# A helical minibinder against a bacterial DUF4468 protein

Let's begin with the surface our binder covers. The target, a bacterial DUF4468 domain-containing protein, presents a sheet of strands where hydrophobic and polar side chains mingle, bordered by loops. Across it lies a 63-residue minibinder with two helices.

The target's sequence: MKTFLITLVAIFIMPSAYAKSPPQWLYNAIKVSNPNELAYFVQVSDSCPFTSDEINEITEGVLIRSRIKPLKDDIFVSGRIYLNLGISCVKLDGSSQVFAIKSAFGRYEPTPAIIYDYPFGFNGIGPKEYILTNFKSSTERAITAFVKSNFNL

The starting binder's sequence: MESFIEKLQELFERFEAELRDLISQFLKKNGGPSDVLDLFKEIQRRQQQFLKEVADLIREERR

Folding the sequences together gives this model.
Amino acid sequence: MKTFLITLVAIFIMPSAYAKSPPQWLYNAIKVSNPNELAYFVQVSDSCPFTSDEINEITEGVLIRSRIKPLKDDIFVSGRIYLNLGISCVKLDGSSQVFAIKSAFGRYEPTPAIIYDYPFGFNGIGPKEYILTNFKSSTERAITAFVKSNFNL
Amino acid sequence: MESFIEKLQELFERFEAELRDLISQFLKKNGGPSDVLDLFKEIQRRQQQFLKEVADLIREERR
């Protein structure tokens, strides 16, 4: 029955995760004056089978490979575009977790702060390695959108 | 047995409504950096609770 339940949860999530290209309003919203750097911040729930340091390393790796300077936690500058990242986990049994990956752009204004309603993350069930692979993929999709917007690709 | 997918959809719809309400309440405030961080923490907390409910639903279906 484990395979059946995993399949059902994946099916429920997959339609919302399938491959829409980001809309033009998002590309317009994430265009910045200095695209060689990007602020981000990360939240990882304590129950996840990995640390925020592991997630930070993956995130920085994606940014550096895209030639973008990572500005960790440096989001509180008026008008600054940032990447909001996070993972929540609940242990299901064995090594499996019910997880949610948050990956979305925002813009800091002192009033109001904005998180754009176009998620690059998703929910699922799986072990540590599956979650980390999908976190990396979600981050890569977000960074691809940032690069496409800012370098007219 | 009632459809697992229908129960999961109900949990998701309730969670989404809770988040919309939380964000709507936040947008009525004059928020500084600490208020923004508090909102993000509360979103994470609500998401954690939702995942606990999903896990509980899965355990029920395995019984």

The binder's helix 2 runs from the target's F76, past F41 and S88, to V98 and D93, while helix 1 reaches the target loop around A113. All structures and outcomes here come from computer prediction and may not reflect real binding. We compare each variant with the reference, meaning the best design so far, and changes always name binder residues.

## The edges of the site

With F4Q and L37H in place, the binder is predicted to underperform the reference. In the starting design, F4 on helix 1 rests on the target's L8, and L37 on helix 2 rests on its F76. The variant has no reliable pose, so we can't read new contacts. Both changes make a hydrophobic contact more polar, but we can't tell which matters.

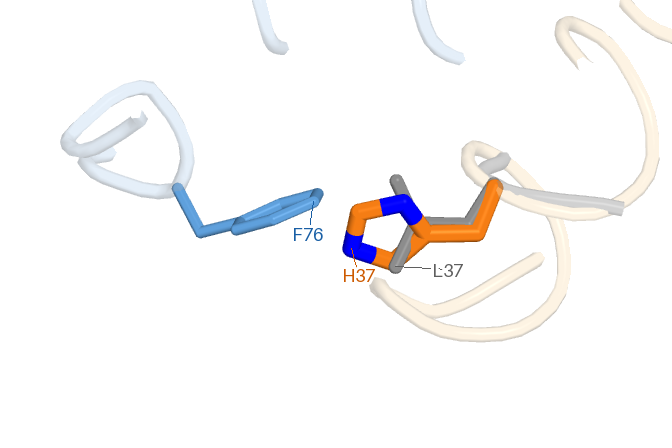
L37H beside the target's F76, with the old side chain gray, the new one orange and target residues blue. Here and below, any dashes link polar atoms that lie close in one sampled model; the description keeps to bonds found in a majority of the models.

With R59Y, the modelled complex seems more loosely bound. R59, late in helix 2, hydrogen-bonds to the backbone of the target's K91. Tyrosine may be too rigid to make the same reach, though the variant's placement is too uncertain to check.

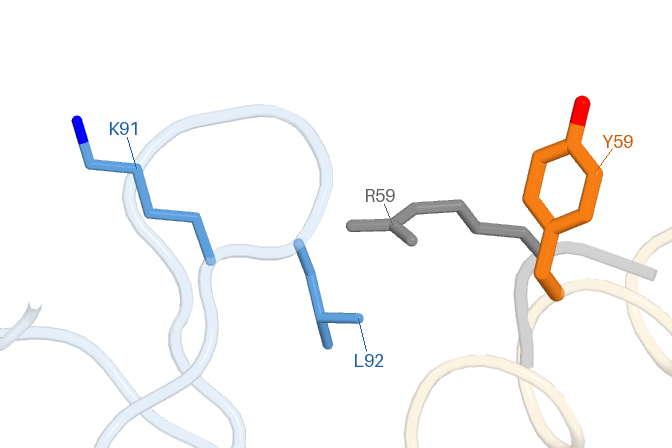
R59Y with the target's K91 and L92.

Modeling suggests that, upon A55N, the binder loses affinity for the target. A55 on helix 2 only grazes the target's V90, L92 and V98, and with asparagine no dependable pose emerges. A larger, polar group probably sits poorly among those hydrophobic neighbors.

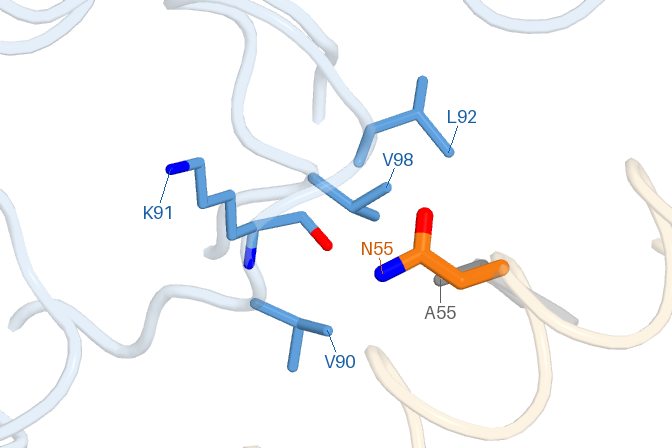
A55N, laid onto the earlier design's pose, with the target's V90, K91, L92 and V98.

After F26M and P33Y, the predicted interface is plausibly less stable. F26 on helix 1 lies against the target's A113, and P33, at the start of helix 2, against its F76. One position loses an aromatic ring and the other gains one, but the pose is unresolved and the effects can't be separated.

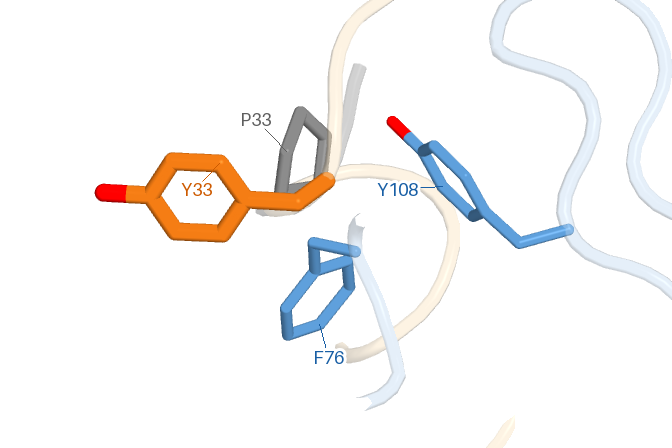
P33Y with the target's F76 and Y108.

P33F on its own is predicted to disfavor binding. Again the proline's contact with the target's F76 gives way to an uncertain pose. Perhaps an aromatic ring fits this spot badly, which would agree with the tyrosine variant. The starting design remains our reference.

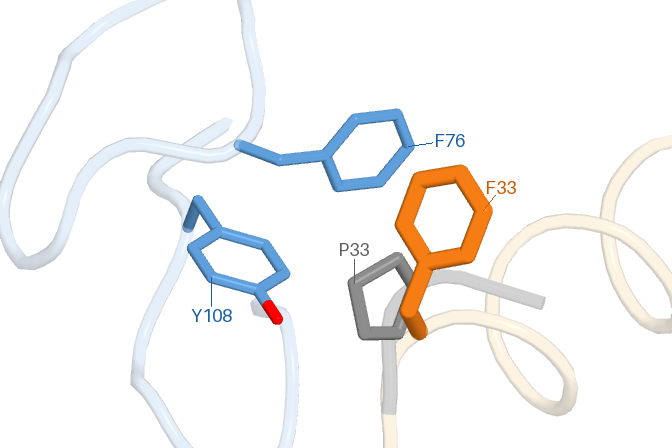
P33F with the target's F76 and Y108.

## Helix 1 and the start of helix 2

With L27Y in place, the binder is predicted to outperform the reference by a wide margin. The leucine, on helix 1, merely brushes the target's P112 and A113. Tyrosine settles against P112 and hydrogen-bonds to the backbone of the target's I115. Aromatic rings pair well with proline, and the hydroxyl adds a directional bond, so together they probably anchor this helix to the loop. Elsewhere, the binder's F40 picks up the target's N84, while its V36 leaves F76. We carry L27Y forward.

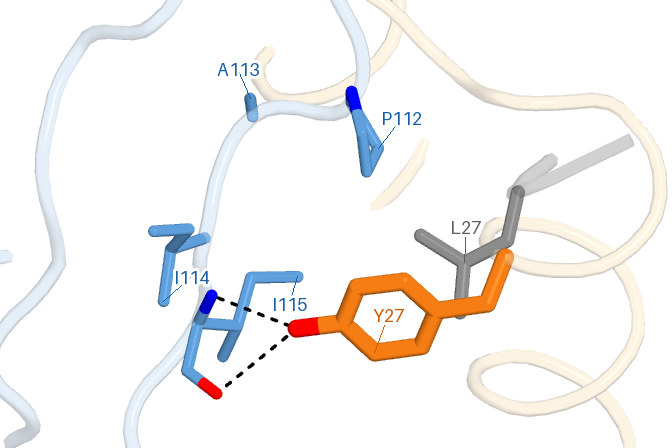
L27Y with the target's P112, A113, I114 and I115.

With F4W, the modelled complex seems about as tightly bound. In the current reference, F4 has no consistent contact with the target, and neither does the tryptophan, so the larger ring appears to have little to offer. The binder's V36 returns to the target's F76 without clear benefit, and we keep F4.

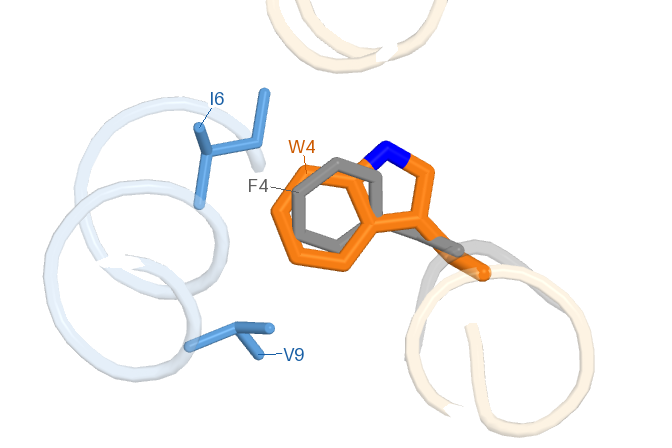
F4W with the target's I6 and V9.

Modeling suggests that, upon P33D, the binder loses a great deal of affinity. Like proline, aspartate touches the target's F76, and it also lies against Y108 and hydrogen-bonds to it. The binder's F40, meanwhile, loses the target's N84. These contacts hardly explain so large a drop. One possibility is that a negative charge is unwelcome among aromatic rings and near the target's E109.

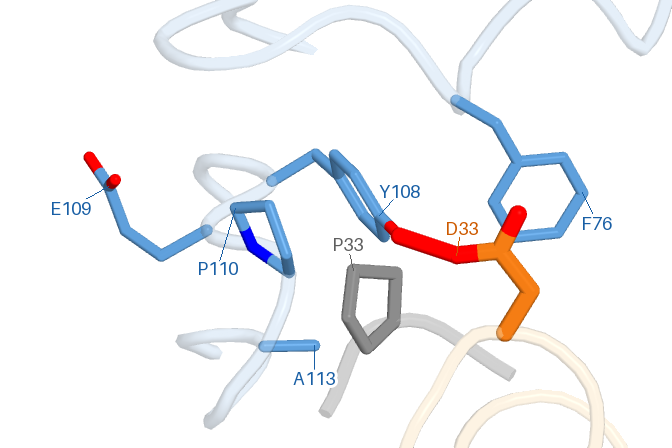
P33D with the target's F76, Y108, E109, P110 and A113.

## Helix 2 over the strands

After V54N, the predicted interface is plausibly far less stable. V54 sits against the target's V98, a simple hydrophobic pairing, and the asparagine variant can't be placed reliably. As at position 55, the likely cost is burying an amide where it has no partner.

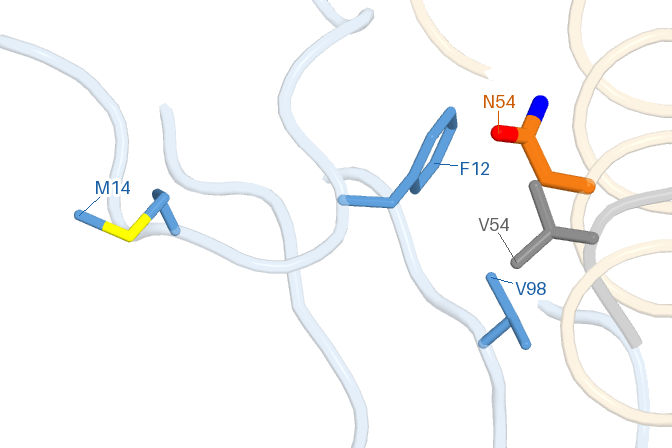
V54N with the target's F12, M14 and V98.

F40N is predicted to disfavor binding. The phenylalanine nestles among the target's F41, Y82, N84 and I115. Asparagine gives up that packing for a hydrogen bond to N84, which seems too little to replace a ring in this largely hydrophobic patch.

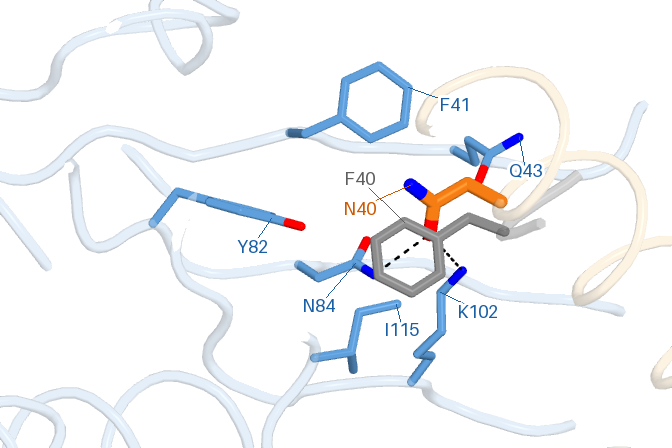
F40N with the target's F41, Q43, Y82, N84, K102 and I115.

With L51R in place, the binder is predicted to fall far short of the reference. L51 lies across two target strands, touching S88, C89 and V90 on one and V98, F99 and A100 on the other. Arginine yields no trustworthy pose, presumably because a long, charged side chain can't be accommodated in that mostly nonpolar space.

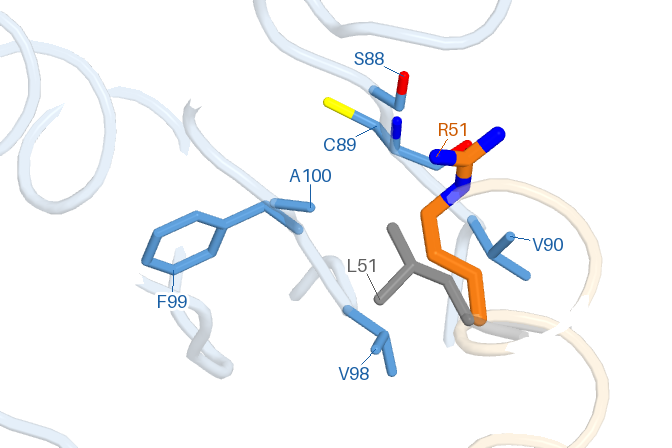
L51R with the target's S88, C89, V90, V98, F99 and A100.

With M1I and F40L, the modelled complex seems more loosely bound. At the binder's N-terminus, isoleucine touches the target's L5 just as methionine does. Leucine at 40 keeps the target's F41 and N84 and makes a backbone hydrogen bond to Q43, but loses Y82 and I115. Contacts shift elsewhere too: the binder's F12, V36 and L39 gain some, while its N30 loses the target's T111. The missing ring is a reasonable suspect, given F40N, but this pair doesn't isolate it.

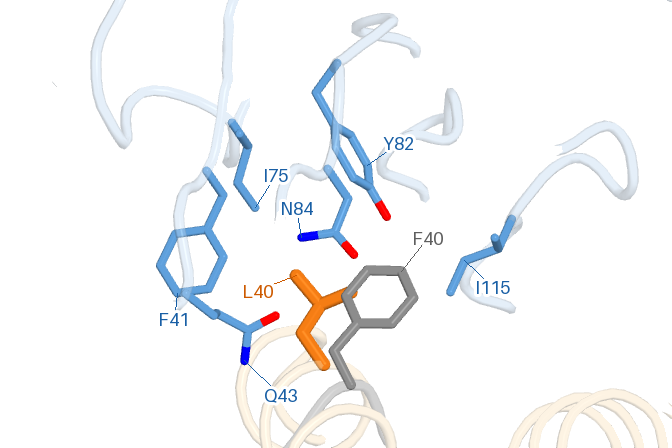
F40L with the target's F41, Q43, I75, Y82, N84 and I115.

Modeling suggests that, upon R62E, the binder roughly retains its affinity. R62, at the tip of helix 2, forms a salt bridge with the target's D93, whereas glutamate only skims the target's M1 and L5. Either that bridge contributes little, or new packing by the binder's M1, Y27 and I43 compensates. We keep R62.

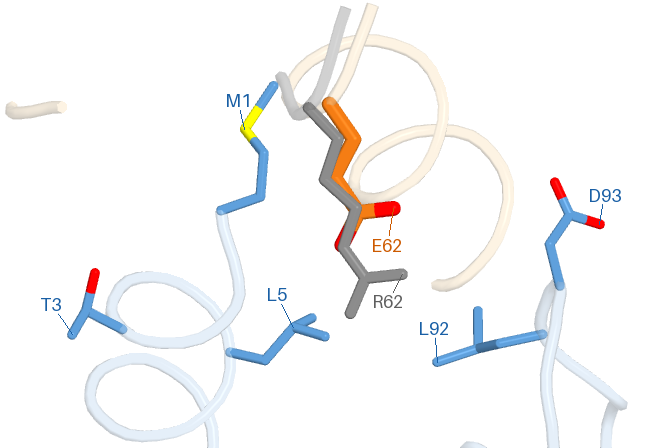
R62E with the target's M1, T3, L5, L92 and D93.

After L51M, the predicted interface is plausibly less stable. Methionine holds on to the target's V90, V98, F99 and A100 but loses S88 and C89, and extra packing by the binder's Y27, V36 and L39 doesn't make up the difference. So hydrophobicity alone seems insufficient here: leucine's branched shape may be what spans both strands.

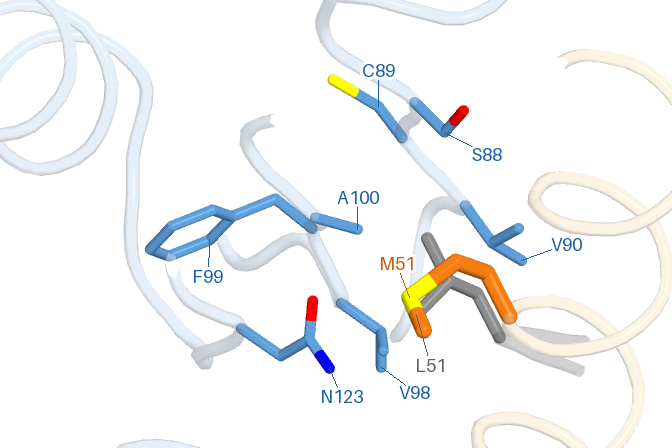
L51M with the target's S88, C89, V90, V98, F99, A100 and N123.

## Around the target's K102 and D93

I43E is predicted to favor binding. The isoleucine, on helix 2, has no lasting contact with the target, while glutamate forms a salt bridge with the target's K102. Giving that lysine an opposite charge is the likely source of the gain. Nearby, the binder's V36 regains the target's F76, and its L39 takes over from F40 against I115. The reference now carries L27Y and I43E.

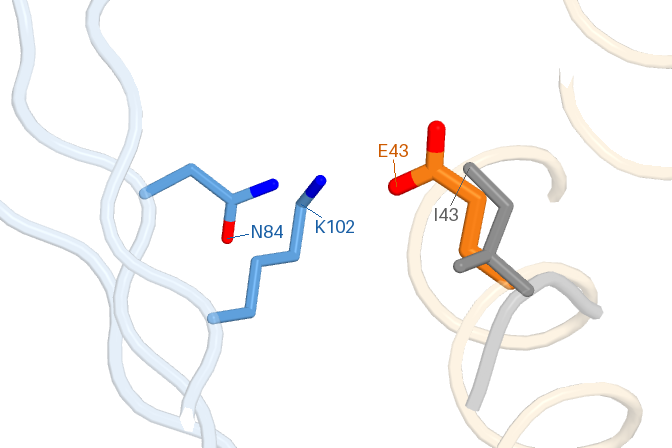
I43E with the target's N84 and K102.

With P33K and Q47R in place, the binder is predicted to outperform the reference. Proline at 33 now touches the target's F76 and Y108; lysine keeps F76 and makes a backbone hydrogen bond to Y108. At 47, arginine preserves glutamine's packing on the target's S88 and A100, gives up the hydrogen bond to S88, and reaches K102. That brings like charges together, which the binder's E43, now also packed against K102, may offset. The binder's Q44 loses its bond to the backbone of the target's Q43. We can't credit either change alone, and both go forward.

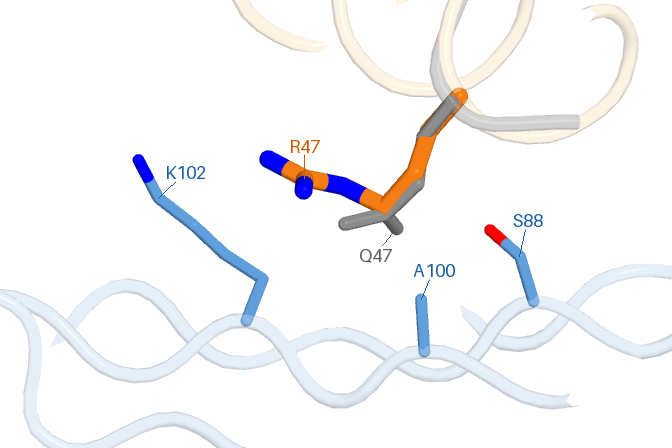
Q47R with the target's S88, A100 and K102.

With I58K and R59M, the modelled complex seems much more loosely bound. Lysine at 58 still touches the target's L92, but puts a charge where isoleucine offers a hydrophobic surface. Methionine at 59 leans on the target's D93 and lacks arginine's bond to the K91 backbone. Either could be responsible. The binder's V36 gains the target's A113 and its R47 is no longer close to K102's charge, but neither shift rescues the variant.

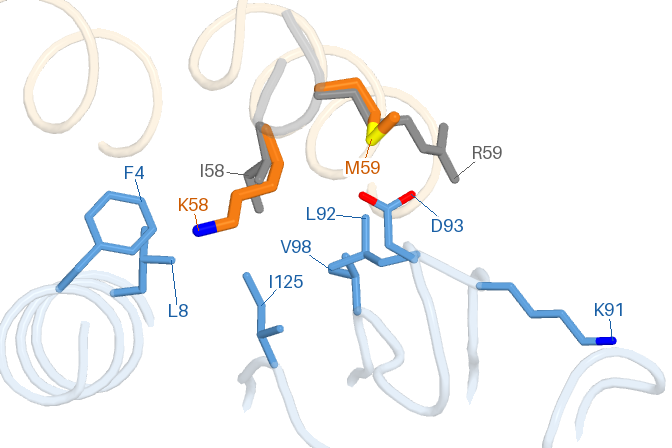
I58K and R59M with the target's F4, L8, K91, L92, D93, V98 and I125.

## What this target wants

The best design combines L27Y, P33K, I43E and Q47R. It is predicted to bind far better than the starting design, and its interface is modelled with confidence.

Its sequence: MESFIEKLQELFERFEAELRDLISQFYKKNGGKSDVLDLFKEEQRRRQQFLKEVADLIREERR

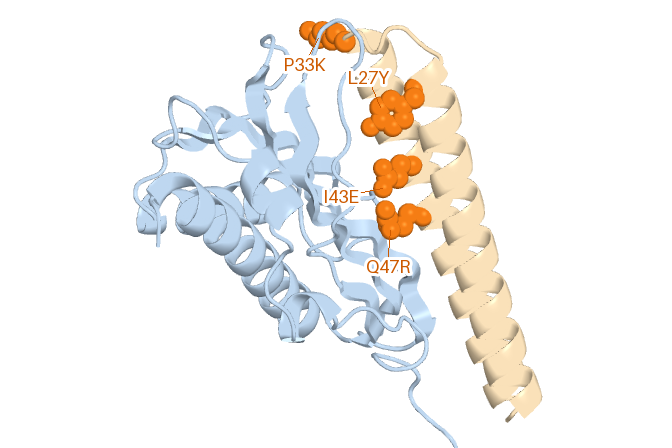
The final complex, with the target pale blue, the binder pale orange and side chains that differ from the start as orange spheres.

The predictions favor a hydrophobic track along the binder's helix 2: an aromatic ring at 40 against the target's F41 and Y82, leucine at 51 across the strands, and small nonpolar residues at 54 and 55 near the target's V98. On helix 1, they favor tyrosine at 27, with its ring on the target's P112 and a bond to the I115 backbone.

Polar groups fare best where they have a partner: glutamate at 43 for the target's K102, and arginine at 59 for its K91 backbone. The binder's Q44 and Q48 also make hydrogen bonds around the target's S88, though neither is varied here. Lysine at 33 and arginine at 47 are supported only as a pair, while positions 4 and 62 seem tolerant of the single changes tried.

The predictions argue against asparagine at 40, 54 or 55, arginine or methionine at 51, and aspartate or an aromatic ring at 33. On this surface, a new hydrogen bond appears most useful when it comes with good packing.